Target, a DUF6894 domain-containing protein from Sphingomonas: MPRFRFTIRDDQGEVGNKVVDLPDISAAKAQAVEEASRALAIVDGSFWADGHLQIDVTDGRGLSVATLMINGFEAPATGTSRGLK

Starting nanobody, numbered sequentially along the chain: QVQLVESGGGVVQPGRSLRLSCAASGFTFSNFKSGWYRQAPGKQRELVASIGASDGRTNYADSVKGRFTISRDNSKNTMYLQMNSLKPEDTAVYYCATFIWDDEGIGKYWGQGTQVTVSS

The two are predicted to dock like this:
Amino acid sequence: MPRFRFTIRDDQGEVGNKVVDLPDISAAKAQAVEEASRALAIVDGSFWADGHLQIDVTDGRGLSVATLMINGFEAPATGTSRGLK
Amino acid sequence: QVQLVESGGGVVQPGRSLRLSCAASGFTFSNFKSGWYRQAPGKQRELVASIGASDGRTNYADSVKGRFTISRDNSKNTMYLQMNSLKPEDTAVYYCATFIWDDEGIGKYWGQGTQVTVSS
């Protein structure tokens, strides 16, 4: 089975990584979505403090095969989205 | 069994130093992001300093930059927080915490906390 490395990063750097043997890239992409879901629940107190979470997937040769990026953006402090006109 | 044990807290005068230690068992610090958090009475728990997994990248809250230093001794599986130039505002319970990412998914583990009190 092909080997994939999953790395979770926030805006301050690497949170952790692990290696998983999976049948193909499609399985690795599905795993990345699952890991992102778990990481959102527990990453370092507050997703909104940084508004960024990233999962990098590399294969056994170290080549990047997928990147999943999750970004949150707050609306302006006036209590409305994008400043209604 | 994952275990985090803090030590080194105490009562000190302003301007003095303390070094906190967090000894780990059941996992290896260098494999996961770890950090020191603090909670003063009536306040939310806040990140003080973090050290990245394999990249070892350190980050600090603005309120402690230049005074506190996080480090890790992988041979002792221990994380440290060197706290210099302590101020009354640094009074809090200090917690070490780590992420652990295993076959069941990513989780976060906390120590029991150690009290740091800065007063004259």
């Amino acid at each position: 089975m092909p080997r994939f490395r999953f790395t979770i990063r926030d805006d301050q750097g690497e949170v952790g990584n692990k290696v998983v043997d999976l049948p193909d890239i499609s399985a690795a992409k599905a795993q990345a979505v699952e890991e992102a879901s778990r990481a959102l629940a527990i990453v370092d107190g507050s997703f909104w403090a940084d508004g960024h979470l990233q999962i990098d997937v590399t294969d056994g040769r170290g080549l990047s095969v997928a990147t999943l990026m999750i970004n949150g953006f707050e609306a302006p402090a006036t209590g409305t989205s994008r400043g209604l006109k | 069994q994952v275990q985090l044990v803090e030590s080194g807290g105490g009562v000190v005068q302003p301007g003095r130093s303390l070094r906190l230690s967090c000894a780990a068992s059941g996992f290896t610090f260098s494999n996961f992001k770890s950090g020191w958090y603090r909670q003063a009475p009536g306040k939310q728990r806040e990140l003080v300093a973090s050290i990245g997994a394999s990249d070892g990248r350190t980050n600090y809250a603005d309120s402690v930059k230049g005074r506190f230093t996080i480090s890790r001794d992988n041979s002792k599986n221990t994380m440290y927080l060197q706290m210099n130039s302590l101020k009354p505002e640094d009074t809090a319970v200090y917690y070490c915490a780590t992420f652990i990412w295993d076959d069941e998914g990513i989780g976060k583990y906390w120590g029991q906390g150690t009290q740091v009190t800065v007063s004259s």

Every structure and binding outcome described here is computed rather than measured.

## Design 1

Mutating the binder from A to S at position 53 and W to Y at position 101 is predicted to strengthen binding, and this becomes the working design. In CDR3, Y101 retains most of tryptophan's packing and the hydrogen bond to target E35, while adding a backbone hydrogen bond with target N17. The smaller ring may let the loop settle against that strand as the pose shifts. In CDR2, S53 bonds to the backbone of target E14, as alanine did. Neither mutation can be credited alone.

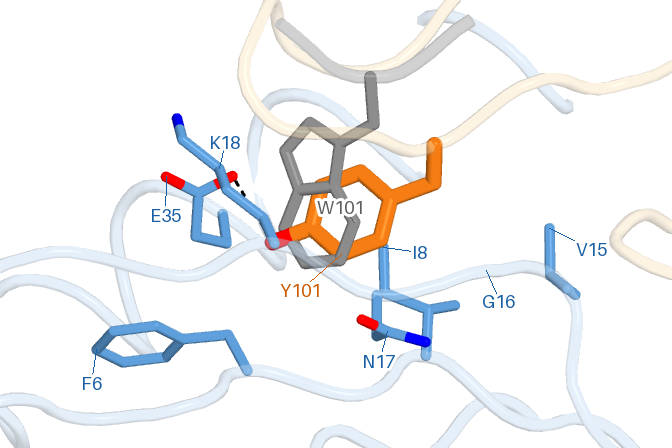
W to Y at position 101, with the old side chain gray, the new one orange, and target residues including N17 and E35 blue. These views use one predicted model apiece and draw its polar contacts as dashes; a bond that most other predictions lack is treated as absent in the text.

## Design 2

With I to M at position 106 and G to D at position 107, the binder outperforms the working design in silico, and both CDR3 mutations carry forward. M106 keeps isoleucine's contacts with target R38, A39 and I42 and also reaches E35, suggesting that a flexible, unbranched chain suits this helix. Position 107 only grazes target I42 before and after.

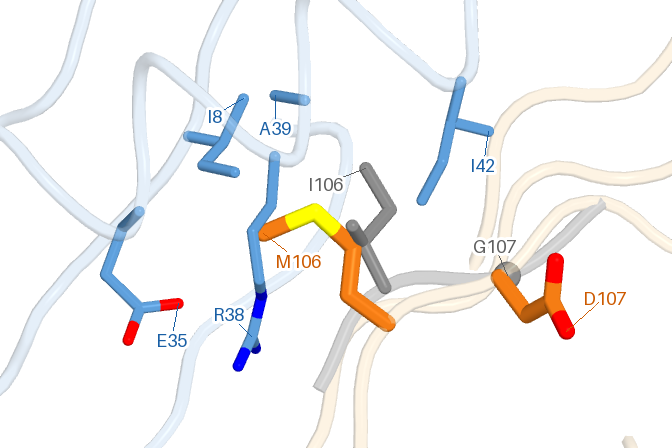
I to M at position 106 and G to D at position 107, near target E35, R38 and I42.

## Design 3

Combining N to D at position 59 with F to M at position 99 is computed to be unfavorable. Binder position 59, in CDR2, loses its hydrogen bond to target D50, whose charge may repel aspartate. In CDR3, M99 touches the same hydrophobic residues as phenylalanine.

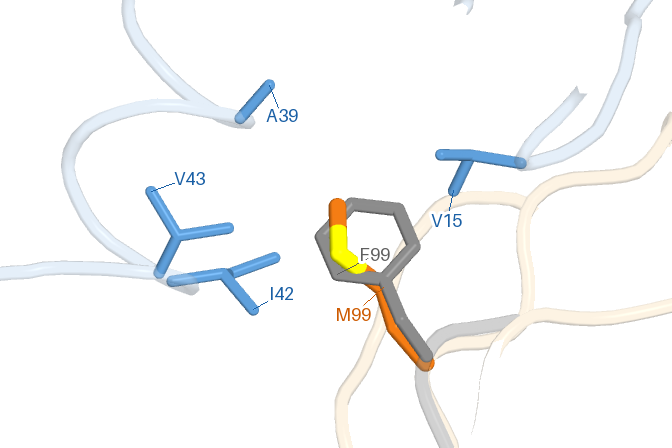
F to M at position 99, beside target V15, A39, I42 and V43.

## Design 4

D to L at position 103 and M to I at position 106 are predicted to weaken binding greatly. Leucine's side chain cannot replace the hydrogen bond from CDR3 to the backbone of target V19, and packing against target K18 fades. I106 trades target E35 for I8 as the binder shifts.

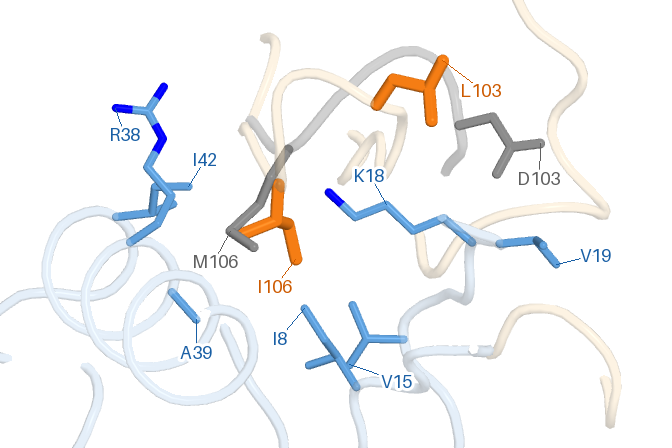
D to L at position 103 and M to I at position 106, near target K18, V19 and R38.

## Design 5

Reverting S to A at position 53 and Y to W at position 101 is computed to be strongly unfavorable. Hydrogen bonds to the backbones of target E14 and N17 disappear, although tryptophan packs broadly. The pose moves, and binder K33 loses its salt bridge to target D50.

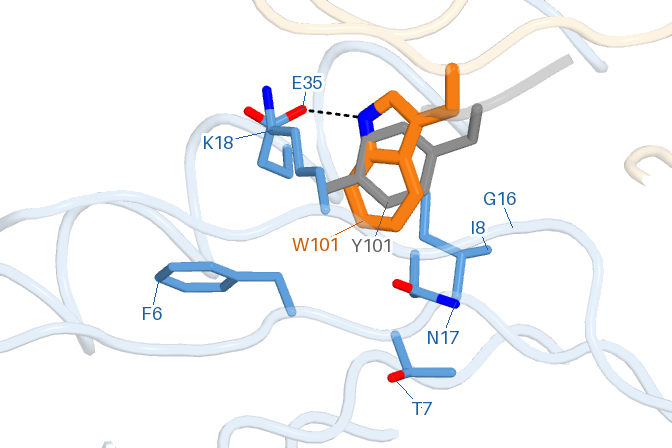
Y to W at position 101, beside target F6, N17 and E35.

## Design 6

A binder with Y to W at position 101 and M to F at position 106 underperforms by a wide margin in silico. W101 again lacks the backbone bond with target N17, while F106 leaves target E35 and R38 for I8 and V15. The bulkier rings may force the accompanying change in pose.

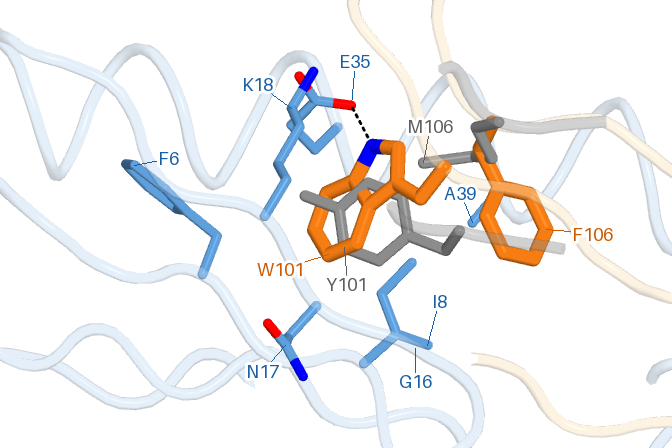
Y to W at position 101 and M to F at position 106, near target I8, N17 and E35.

## Design 7

For S to I at position 53 with F to Y at position 99, predicted binding is much weaker. I53 rests against target E14 without serine's hydrogen bond, and other CDR2 bonds to target Q12 and D50 are lost. Y99 loses contact with target A39, perhaps because its hydroxyl fits the nonpolar patch poorly.

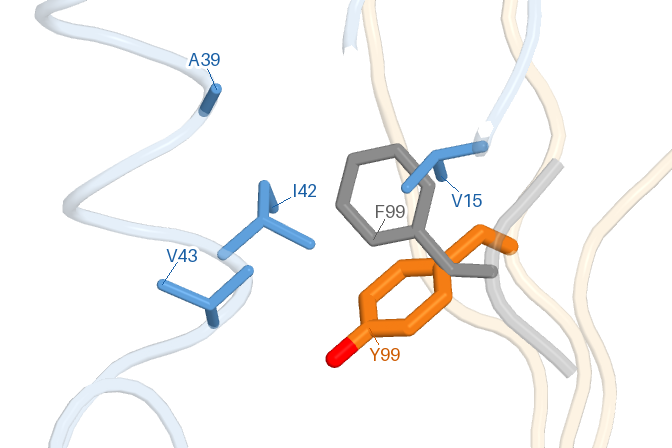
F to Y at position 99, beside target V15, A39, I42 and V43.

## Design 8

Y to T at position 101 plus D to I at position 107 is computed to be highly unfavorable. The binder cannot be placed reliably, so its new contacts are unknown. Threonine is plausibly too short to span the target's strands and helix as tyrosine does.

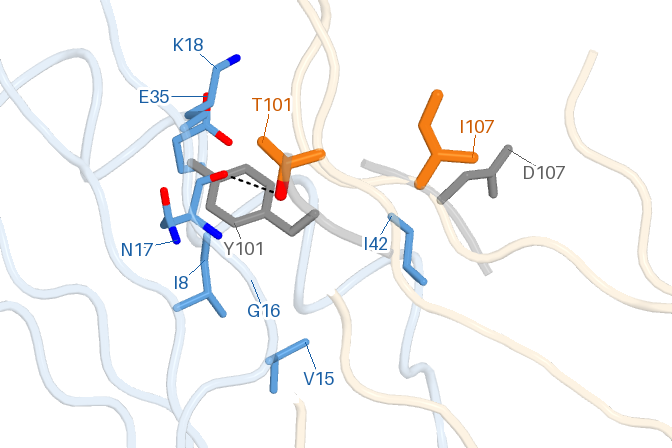
Y to T at position 101 and D to I at position 107, with target N17, E35 and I42.

## Design 9

Together, K to R at position 33 and M to L at position 106 are predicted to weaken binding sharply. In CDR1, R33 keeps the salt bridge to target D10 but loses the bridge to D50 and the hydrogen bond to Q12, so charge alone seems insufficient. L106 gives up target E35, and CDR2 rearranges its bonds in a shifted pose.

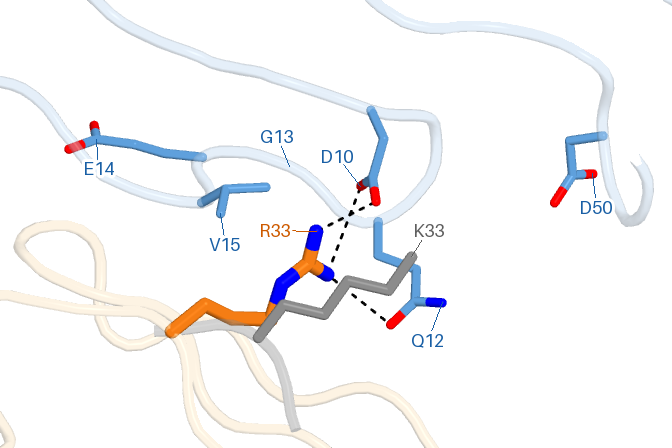
K to R at position 33, beside target D10, Q12 and D50.

## Design 10

The design carrying Y to I at position 101 and D to P at position 107 underperforms severely in silico. No dependable model of the complex emerges to explain this. Isoleucine lacks tyrosine's ring and hydroxyl, and proline may restrict the shape of CDR3.

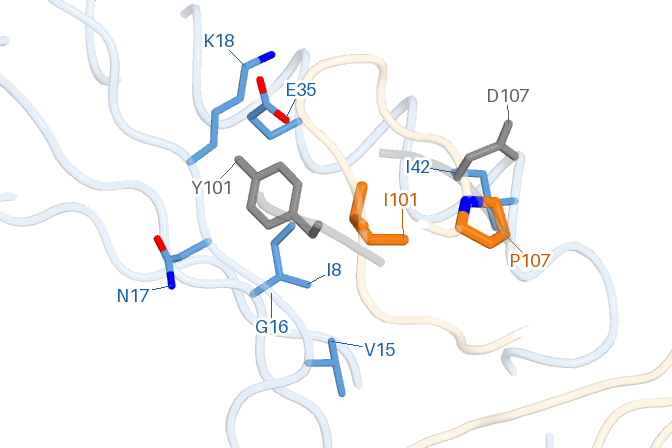
Y to I at position 101 and D to P at position 107, with target N17, E35 and I42.

## Design 11

In CDR1, F to Q at position 32 and K to N at position 33 are computed to be very unfavorable. Position 32 remains at the edge of the interface. N33 hydrogen-bonds to target D10 but, being neutral, cannot form lysine's salt bridges with D10 and D50, a likely source of the loss.

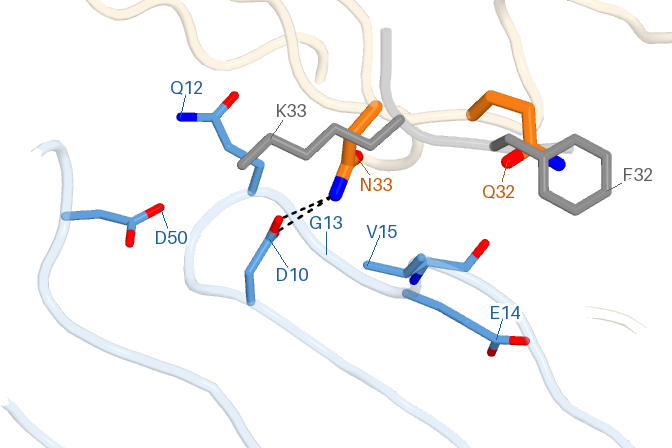
F to Q at position 32 and K to N at position 33, near target D10, V15 and D50.

## Design 12

Pairing S to N at position 53 with K to V at position 108 is predicted to weaken binding greatly. In the working design, S53 bonds to target E14 and K108, in CDR3, lies against target I42. The mutant's placement is too uncertain to show what happens to either contact.

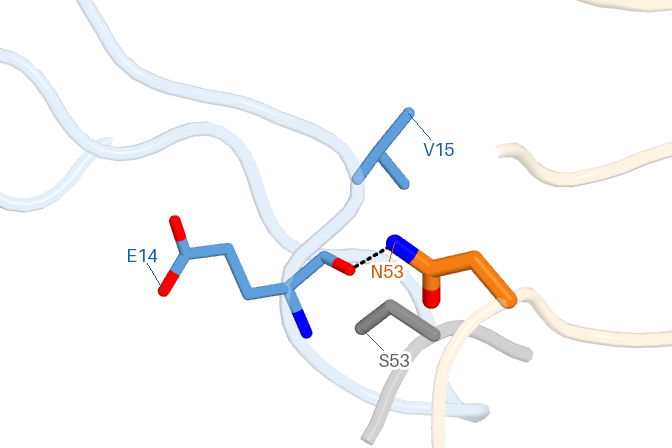
S to N at position 53, with target E14 and V15.

## Design 13

With T to V at position 58 and D to I at position 103, the binder underperforms in silico. Position 58, in CDR2, only brushes target Q12 either way. I103 loses the bond to target V19 and the packing against K18, as leucine did, suggesting that this site prefers a polar side chain.

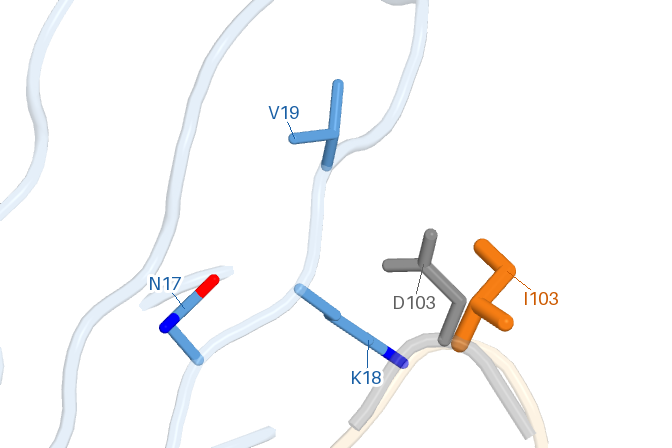
D to I at position 103, beside target N17, K18 and V19.

## Design 14

F to A at position 99 and D to R at position 107 leave predicted binding about the same, and the working design stands. A99 gives up most of phenylalanine's packing, and position 107 stays peripheral. As the pose shifts, binder K33 exchanges its bonds to target D10 and Q12 for packing against V43 and F47, which may compensate.

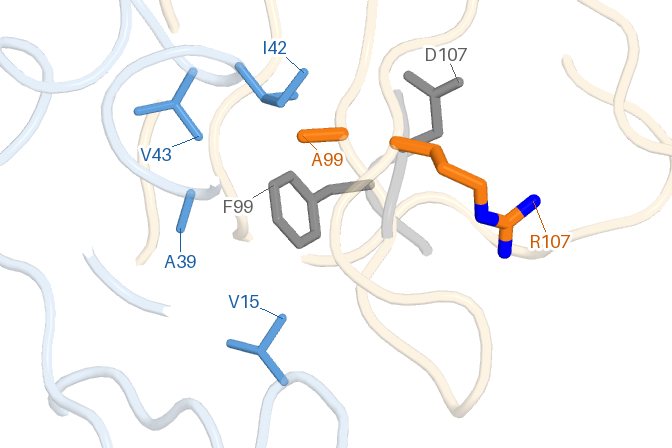
F to A at position 99 and D to R at position 107, near target V15, I42 and V43.

## Design 15

Changing K to S at position 33 and S to G at position 50 is computed to be strongly unfavorable. S33 offers only a hydrogen bond to target D10 in place of lysine's salt bridges. Binder G50, in CDR2, loses serine's bonds to target Q12, so both mutations thin the same polar network.

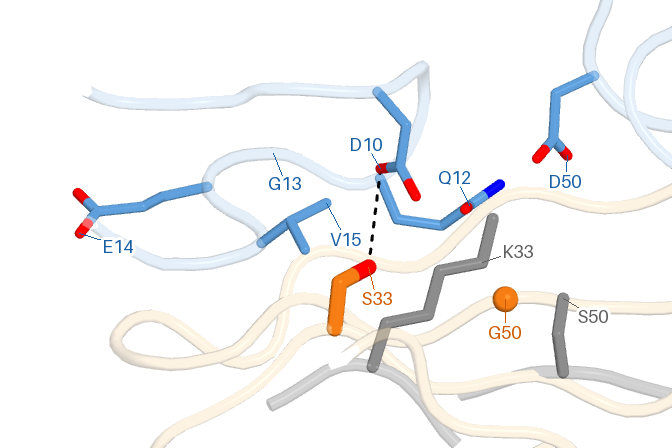
K to S at position 33 and S to G at position 50, near target D10, Q12 and D50.

## Design 16

Y to W at position 101 with M to I at position 106 underperforms heavily in silico. These starting residues forfeit, respectively, the backbone bond with target N17 and methionine's packing against E35. Binder S53 gains bonds to target E14 in the shifted pose, apparently too little to compensate.

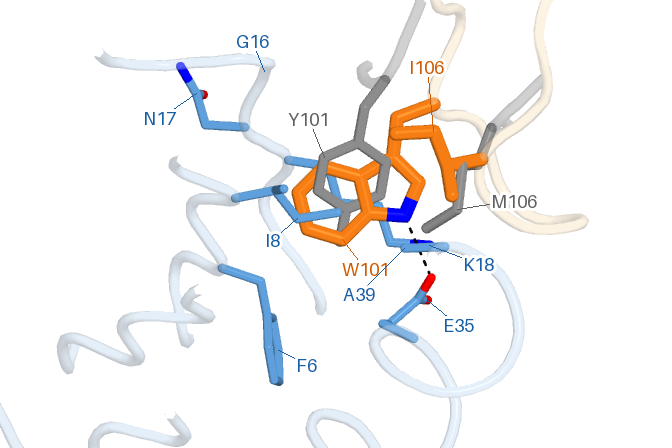
Y to W at position 101 and M to I at position 106, near target N17, E35 and A39.

## Design 17

In CDR2, I to T at position 51 and R to K at position 57 are predicted to weaken binding. Position 51 scarcely meets the target in either form. K57 preserves the contacts with target Q12 but loses the hydrogen bond to the D11 backbone, which may need arginine's longer reach.

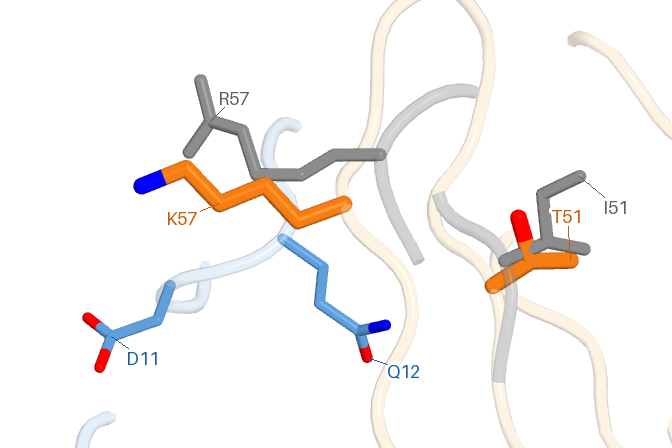
I to T at position 51 and R to K at position 57, near target D11 and Q12.

## What the predictions favor

Design 2 is the best overall. It carries A to S at position 53, W to Y at position 101, I to M at position 106 and G to D at position 107. It far outperforms the starting nanobody in silico, though confidence in its modelled interface is moderate.

Final sequence: QVQLVESGGGVVQPGRSLRLSCAASGFTFSNFKSGWYRQAPGKQRELVASIGSSDGRTNYADSVKGRFTISRDNSKNTMYLQMNSLKPEDTAVYYCATFIYDDEGMDKYWGQGTQVTVSS

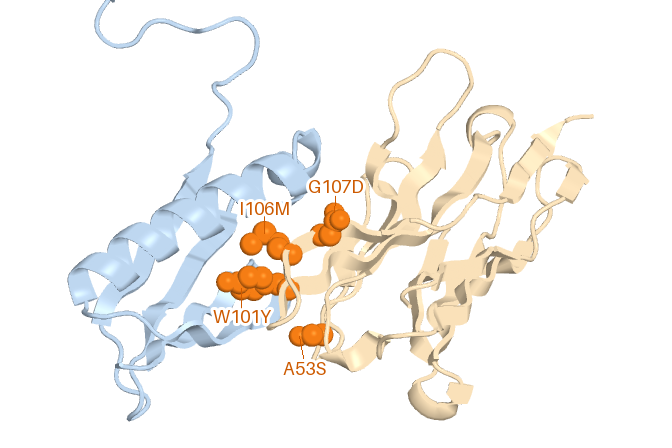
The final complex, with the target pale blue, the binder pale orange and side chains that differ from the start as orange spheres.

Because mutations come in pairs, preferences at single positions are inferences. In CDR3, the predictions favor tyrosine at 101 to link the target's strands to E35, flexible methionine at 106 along the target helix, and aspartate at 103 to bond with the backbone of target V19. Binder F99 covers a hydrophobic patch, although alanine is tolerated alongside R107 in a shifted pose.

Against the target's acidic loops, the predictions favor lysine at binder position 33, bridging target D10 and D50. Hydrogen-bonding CDR2 residues support it: S50 to target Q12, S53 to E14, R57 to D11 and Q12, and N59 to D50.

The binder substitutions to avoid, on these predictions, are tryptophan or smaller branched residues at 101, branched or aromatic residues at 106, hydrophobic residues at 103, an acid at 59, and replacements that disrupt the polar contacts of K33 or CDR2.